The target was a bacterial MoaD/ThiS family protein.

Target sequence: MKITVESLGLPTLSAVIGKRTEIALEAGTVADLVRHLTGRFGPKARQVLLDGDGNLDLTIQVMLNEEGFISRDELPRRLLKEGDHIRFMLLVGGG

Starting minibinder sequence: LNKYERKLIRLIGKLEFLKEQYALYSILRKKVKKAYRKTKSKVTKQALKDFADDLARMLKLRKRAMKNMPKRIVRHIIRHLNGEEPED

Predicted starting complex, target first:
Amino acid sequence: MKITVESLGLPTLSAVIGKRTEIALEAGTVADLVRHLTGRFGPKARQVLLDGDGNLDLTIQVMLNEEGFISRDELPRRLLKEGDHIRFMLLVGGG
Amino acid sequence: LNKYERKLIRLIGKLEFLKEQYALYSILRKKVKKAYRKTKSKVTKQALKDFADDLARMLKLRKRAMKNMPKRIVRHIIRHLNGEEPED
């Protein structure tokens, strides 16, 4: 399936994967997409997307389509569909 | 709390968080635009412009999410009343 990935307010991520990129991915979750990105774009993507424990960096918020943000605990459970649009966005404020 | 109640609380919390974020992004965008006007460096000016544009985009996306979240909350309630399991 093809997933659109967008980076907003994250210049270091944009430099690695681009502001808008199409990703070909086998069936999977949003967490699987993050793993795919770190594998495909290498150590620089891992450094930007993940913290030292391998979890999504705290400064990054994920939005699926226009449904609002996806919580960290939802990432491994939320299935992707053909044509889904995942946005990695700068997280401002506590939460 | 049961599964229905936990999901309902999470959805309401997400809506309140979106409102908070919208306010913070609005303030941040104003500050970035002010810095843009005051900065002389061409490189820094371009970076500030790019960031302000991204903030404007993020504000628009948050506004759409805030509009949709009450509909998600109502759907969750209706699914429960119909005996359906919460969506993941």

All structures and binding outcomes here were computed, not measured.

Q21M+L24V amounted to a downgrade in predicted binding from the starting design, which remained the reference. On the binder's first helix, Q21 had hydrogen-bonded to target Q61, whereas methionine lay against target L91 and V92. The shorter V24 kept target V92 but lost G93. Giving up the polar bond may have hurt, though neither edit was tested alone.

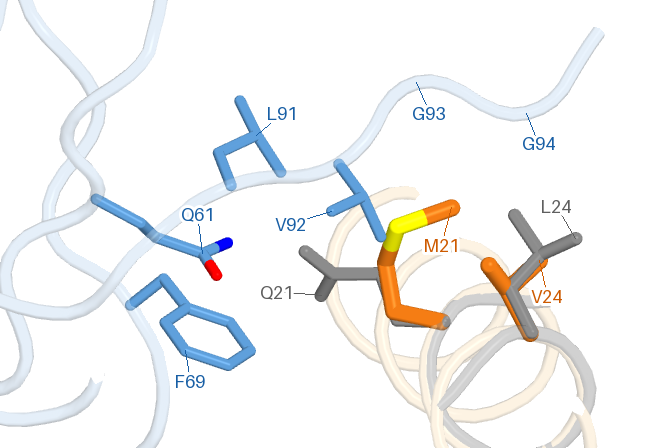
Q21M+L24V near target Q61, L91, V92 and G93, with old side chains gray, new ones orange and target residues blue. Throughout, dashed lines are the polar contacts of just the one model drawn; some don't hold up in repeat predictions, and the text doesn't count them.

With L24F+A65N, predicted binding deteriorated relative to the reference. F24 also reached target V92 without G93. On the second helix, N65 only brushed target E66 and G68, as alanine had, plus M63. Neither larger side chain found a substantial new contact.

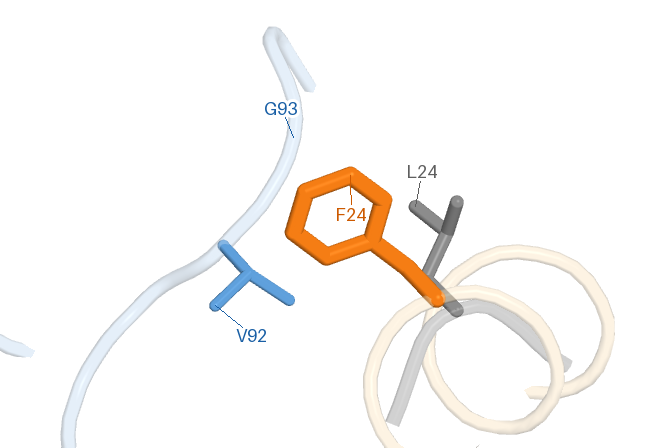
L24F beside target V92 and G93.

Judged against the reference, the F51V+R64E mutant's modelled hold was far looser. It had no reliable placement on the target, so its contacts were unknown. Binder F51 had covered target G9 and L90, and R64 had formed a salt bridge with target E66. Valine probably could not span the ring's patch, while glutamate would face a like charge.

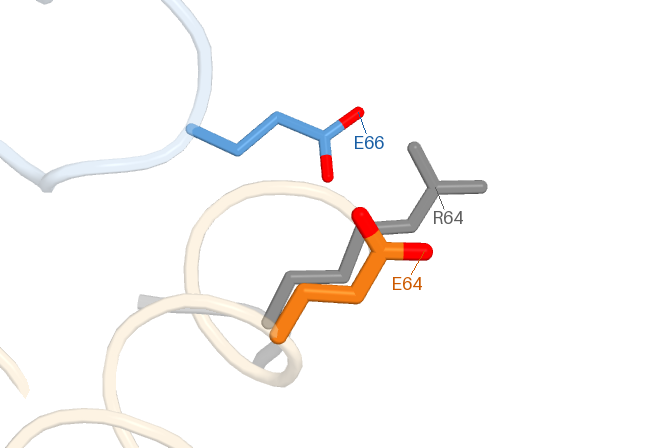
R64E beside target E66.

Carrying K14R+L28D+N68M, the binder was predicted to bind less readily, again without a trustworthy bound structure. Its K14 had leaned on target F69 and paired with E74, while L28 and N68 had only grazed target V92 and E66, respectively. An acid beside valine seemed unfavorable, but the responsible edit could not be identified.

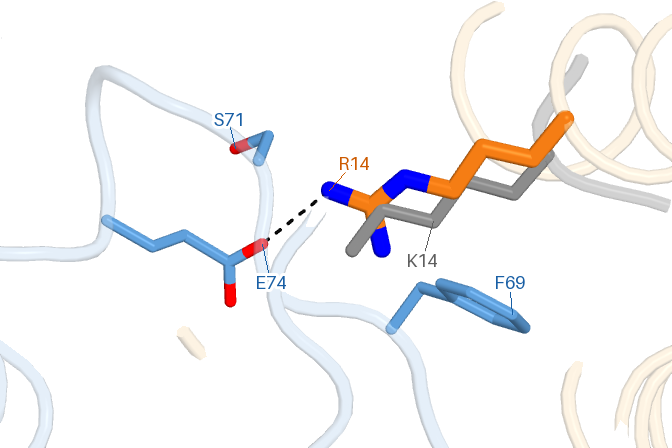
K14R near target F69, S71 and E74.

Next came Y25T+R57E, predicted to be a far tighter binder, and it became the reference. Binder Y25 had rested on target V92 and hydrogen-bonded to the backbone of L90 and V92; threonine hardly reached V92. Binder R57 had paired with target E6 but sat near the positive R20 and R87. Glutamate kept only the contact with target L8.

Elsewhere, binder Q21, L28 and L61 gained contacts with target L91, V92 and E66, respectively. Removing a bulky ring may have let the helices settle, and reversing the charge may have relieved repulsion, but the two effects were not separated.

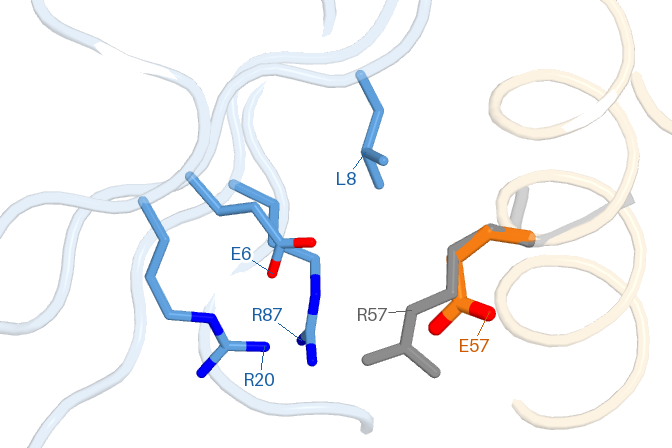
R57E among target E6, L8, R20 and R87.

Under L18R+L28F+F51Y, predicted affinity went down. R18 largely gave up leucine's contact with target F69, and F28 left target V92 to skim L90. Y51 hydrogen-bonded to the target's G9 backbone and touched P11 instead of L90. Binder A65 picked up target F69, but K14 and F17 lost it, and K14's salt bridge disappeared. The first helix's lost contacts plausibly outweighed the gains.

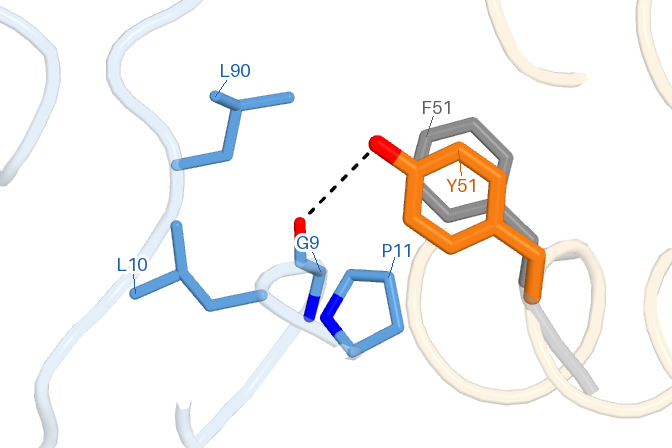
F51Y near target G9, P11 and L90.

L24K came out as a neutral edit for predicted binding and was not kept. Leucine had touched target V92, and lysine did too, extending along G93 and G94. Its long hydrocarbon stem apparently stood in for leucine.

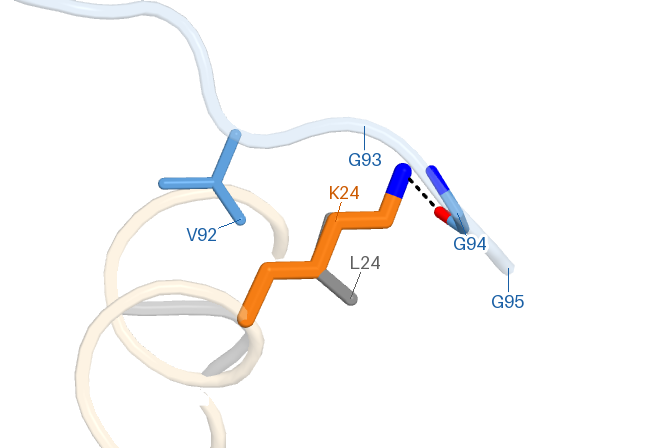
L24K along target V92, G93 and G94.

For K31E+M69L, computed binding fell below the reference. Neither binder position, one on each helix, had a lasting target contact before or after, so the contacts did not explain the decline.

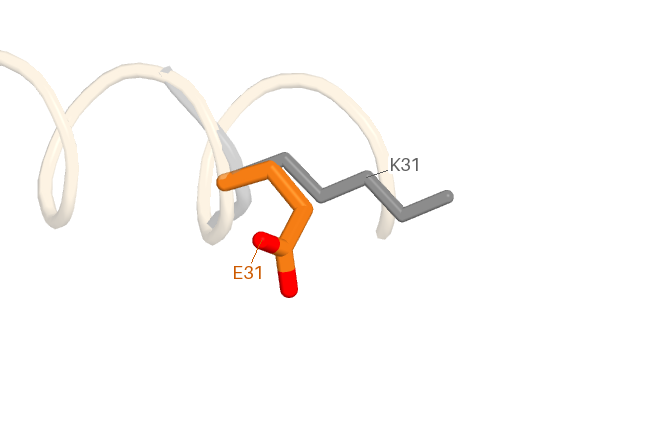
K31E, with no target residue close enough to draw.

The F17H+L24K mutant's predicted grip was neither firmer nor looser, so the reference stood. On the first helix, F17 had contacted target F69 and L91. Histidine kept F69 and exchanged L91 for a hydrogen bond to target Q61, seemingly an even trade. K24 stayed on target V92, and binder L61 lost target E66.

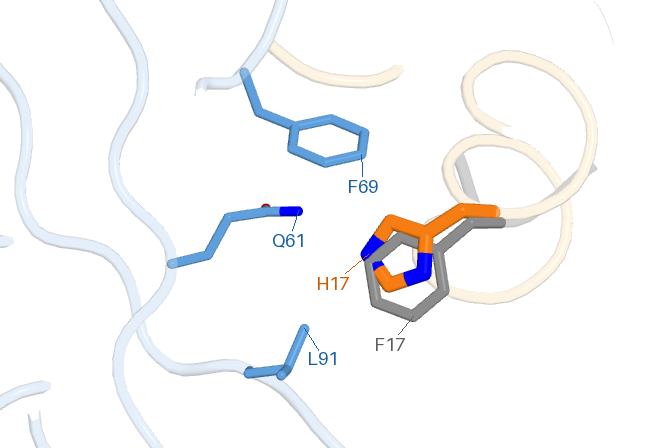
F17H among target Q61, F69 and L91.

With K14Y alone, the binder was expected to engage the target less readily. Tyrosine still lay against target F69 but could not replace lysine's salt bridge to E74. Binder F17 also lost target F69, and L61 lost target E66. This suggested that an aromatic ring was a poor substitute for lysine beside the target's acid.

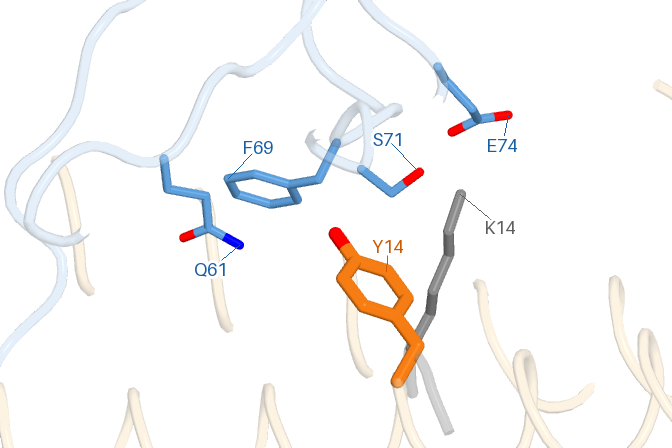
K14Y near target F69 and E74.

F17H+E87D gave a binder modelled to be about as tight as the reference, and it was set aside. Histidine again kept target F69 and swapped L91 for a bond to Q61. Binder position 87, in the terminal loop, had no persistent target contact with either acid.

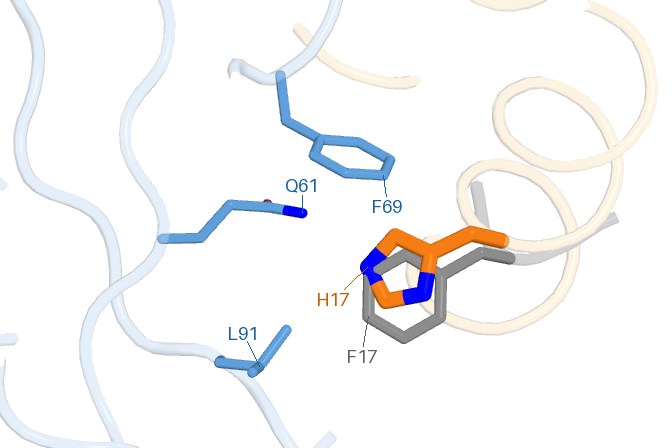
F17H beside target Q61, F69 and L91.

Under L28A+N68Q, predicted affinity held steady, and the reference was unchanged. Alanine kept little of leucine's contact with target V92, and Q68 lost asparagine's faint touch on target E66, which binder L61 also left. These contacts appeared dispensable.

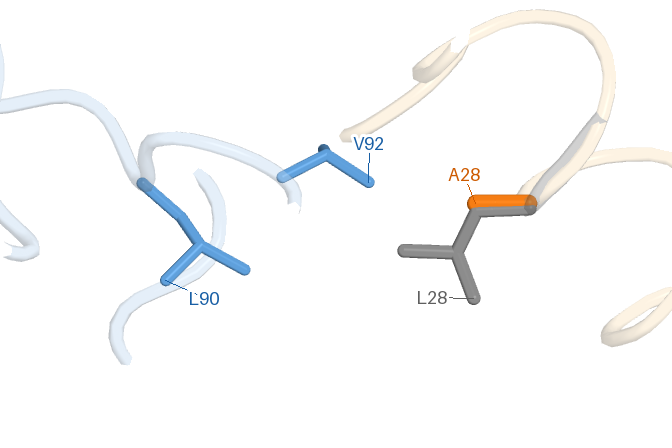
L28A near target L90 and V92.

T25W+A65H was a large downgrade in predicted binding. Tryptophan reached target M89 and V92, and histidine lay on target G68 and F69, where the smaller residues had made only glancing contacts. Binder Q21 gained target V92, but K14 lost its salt bridge, L28 lost target V92 and R62 lost target M89. The added bulk may have pushed the helices out of position.

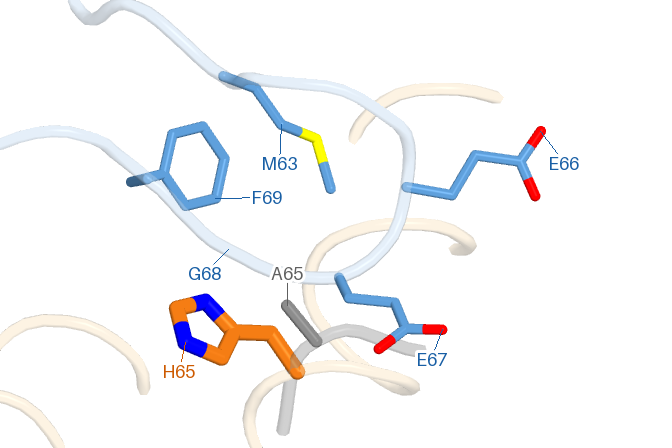
A65H near target M63, E66, G68 and F69.

With D54E+E57L+L61R, predicted binding deteriorated sharply, and no dependable complex emerged. All these edits sat on the second helix. Binder D54 had touched target L8, bonded to the G9 backbone and paired with K19, while E57 had rested on target L8. Binder L61 had nestled among target M63, E66, R87 and M89. Arginine there would put a charge beside methionines and another arginine, one plausible cause among several.

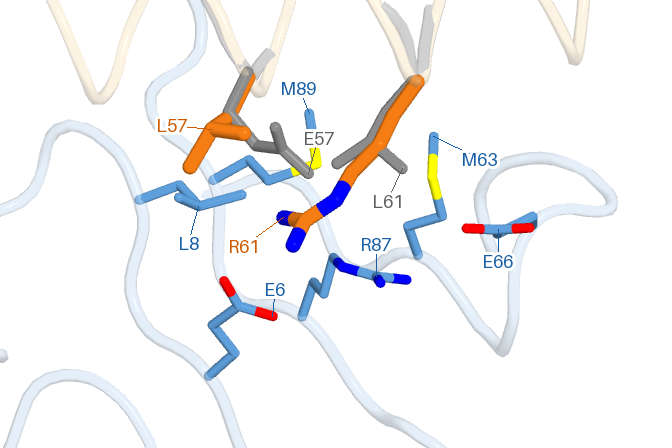
L61R+E57L, laid onto the earlier design's pose, near target L8, M63, E66, R87 and M89.

Against the reference, the F17H+L24K+L61V mutant's computed hold was firmer, and all three edits were carried forward. H17 and K24 behaved as before. V61 kept target M63, R87 and M89 but dropped E66. Binder A65 gained target M63 and Q21 gained target V92, although L18 lost target F69 and E57 approached the like-charged target E6. Since F17H+L24K had been neutral, L61V made the difference in this background, perhaps by letting the second helix sit closer.

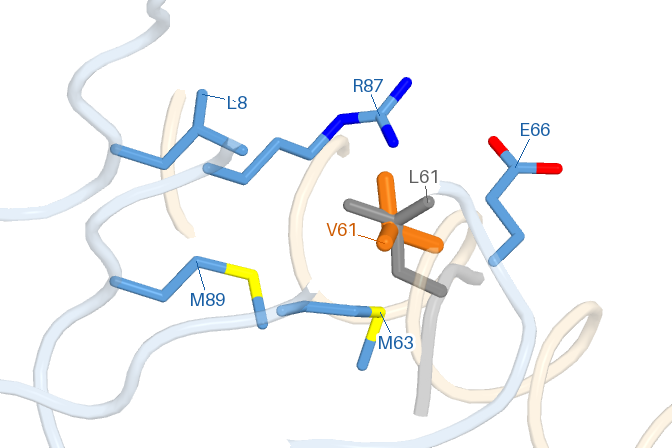
L61V among target M63, E66, R87 and M89.

Bearing K14R+K24R+K31E, the binder was predicted to bind far less readily. R14 kept the salt bridge to target E74 but lost lysine's side-chain contact and backbone bond with F69, which binder L18 and R62 now touched. R24 added hydrogen bonds to the target backbone from V92 to G94, and E31 remained out of contact. The contacts did not readily explain so large a drop, though K14R and K31E had each appeared in an earlier unfavorable mutant.

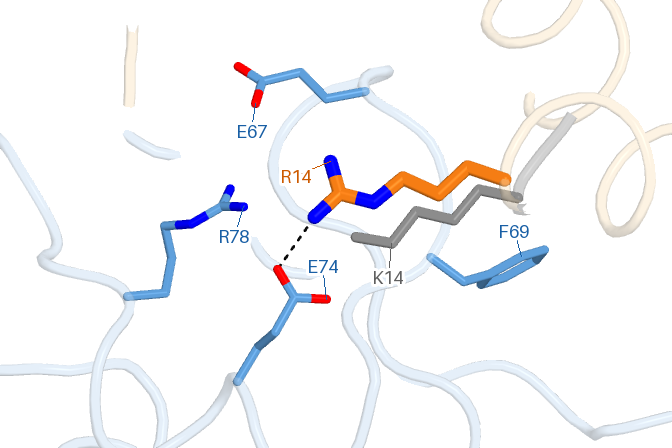
K14R near target F69, E74 and R78.

R62I produced a tighter predicted binder and became the reference. On the second helix, arginine had touched target M89 and hydrogen-bonded to target Q61 and the L90 backbone. Isoleucine gave up those bonds and fitted against target F69 and M89. Binder L18 gained target G68 and F69, and Q21 bonded to target Q61, while K14 left target F69 and Q21 left target L91. A compact hydrophobic side chain probably suited this nonpolar patch better, with Q21 taking over the polar role.

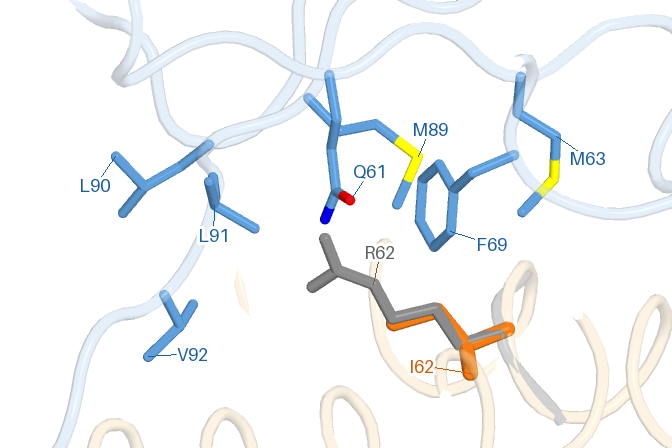
R62I near target Q61, F69, M89 and L90.

Under Q21N+L28I+E57D, predicted affinity fell steeply. N21 kept target F69 but lost glutamine's hydrogen bonds to target Q61 and the V92 backbone. I28 still met target V92, whereas D57 scarcely reached target L8. Binder K14 regained its bond to the target's F69 backbone, but R10 lost a salt bridge to target D73. Shortening the side chains at 21 and 57 seemed the likeliest problem.

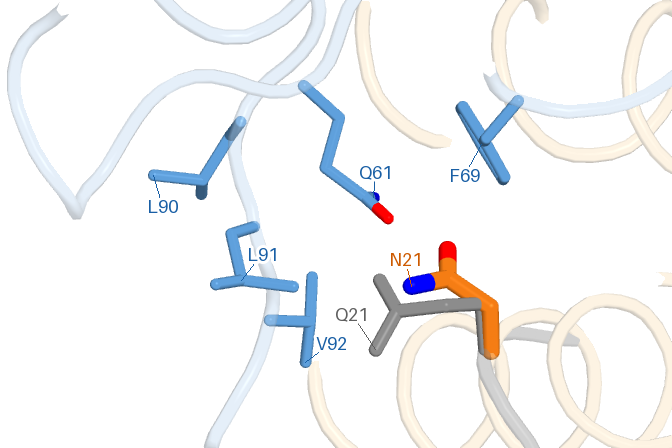
Q21N near target Q61, F69 and V92.

Q21W+V61F+A65P proved a major downgrade in modelled binding. W21 spread over target Q61, M63, M89 and L91 and bonded to the L90 backbone, replacing glutamine's bonds. F61 kept target R87 and reached L8, E66 and M89 but left M63. P65 shifted from target M63 and E66 to G68. Binder K14 and K24 gained contacts, but R10 lost its salt bridge and L18 lost target G68. Crowding by the rings or distortion of the helix by proline could have been responsible.

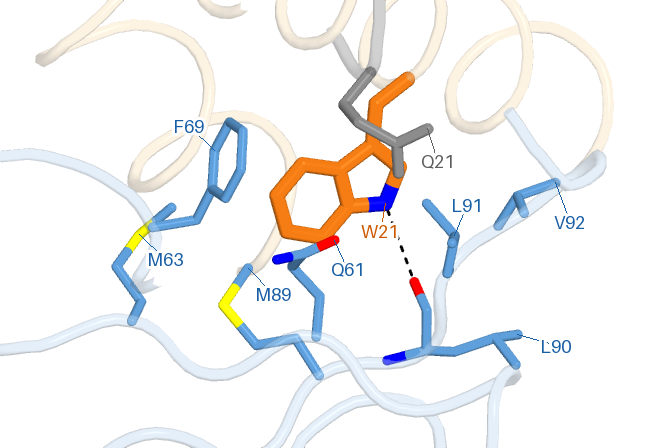
Q21W near target Q61, M63, M89, L90 and L91.

The best design overall carried F17H+L24K+Y25T+R57E+L61V+R62I. It had a confidently modelled interface and was predicted to bind far better than the start.

Final sequence: LNKYERKLIRLIGKLEHLKEQYAKTSILRKKVKKAYRKTKSKVTKQALKDFADDLAEMLKVIKRAMKNMPKRIVRHIIRHLNGEEPED

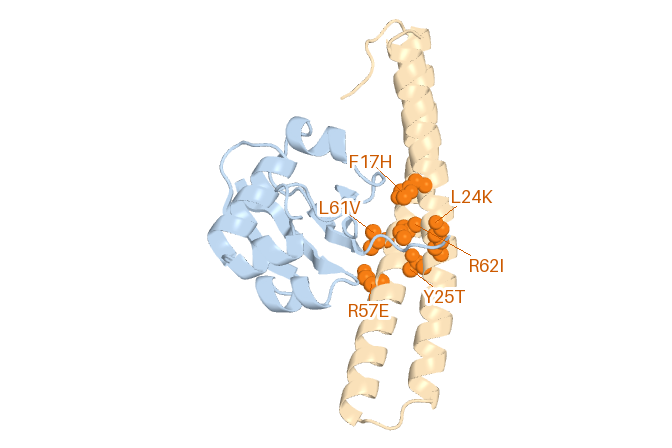
The final complex, with the target pale blue, the binder pale orange and side chains that differ from the start as orange spheres.

For this target, the predictions favored a compact hydrophobic center. Binder M58, V61, I62 and A65 covered target L8, M63, F69, M89 and L90, flanked by L18 on target F69 and F51 on target G9 and L90. Valine at 61 and isoleucine at 62 had the clearest support. They also favored threonine at 25 together with glutamate at 57. Position 17 accepted phenylalanine or histidine, 24 leucine or lysine, and 28 leucine or alanine.

Around that center, the favored designs kept well-matched polar partners. Binder Q21 reached target Q61 and the V92 backbone, while binder K14, D54 and R64 paired with target E74, K19 and E66, respectively. In the final model, binder R10 and D88 added salt bridges to target D73 and R78, though neither position was edited.

The predictions argued against tyrosine at 14 and, less certainly because those edits came in combinations, against replacing Q21 or F51, arginine at 14 or 61, glutamate at 31 or 64, bulky rings at 25 or 61, and anything larger than alanine at 65. Extra contacts from a big side chain repeatedly came with losses elsewhere, so the fit of both helices appeared to matter more than the reach of any one residue.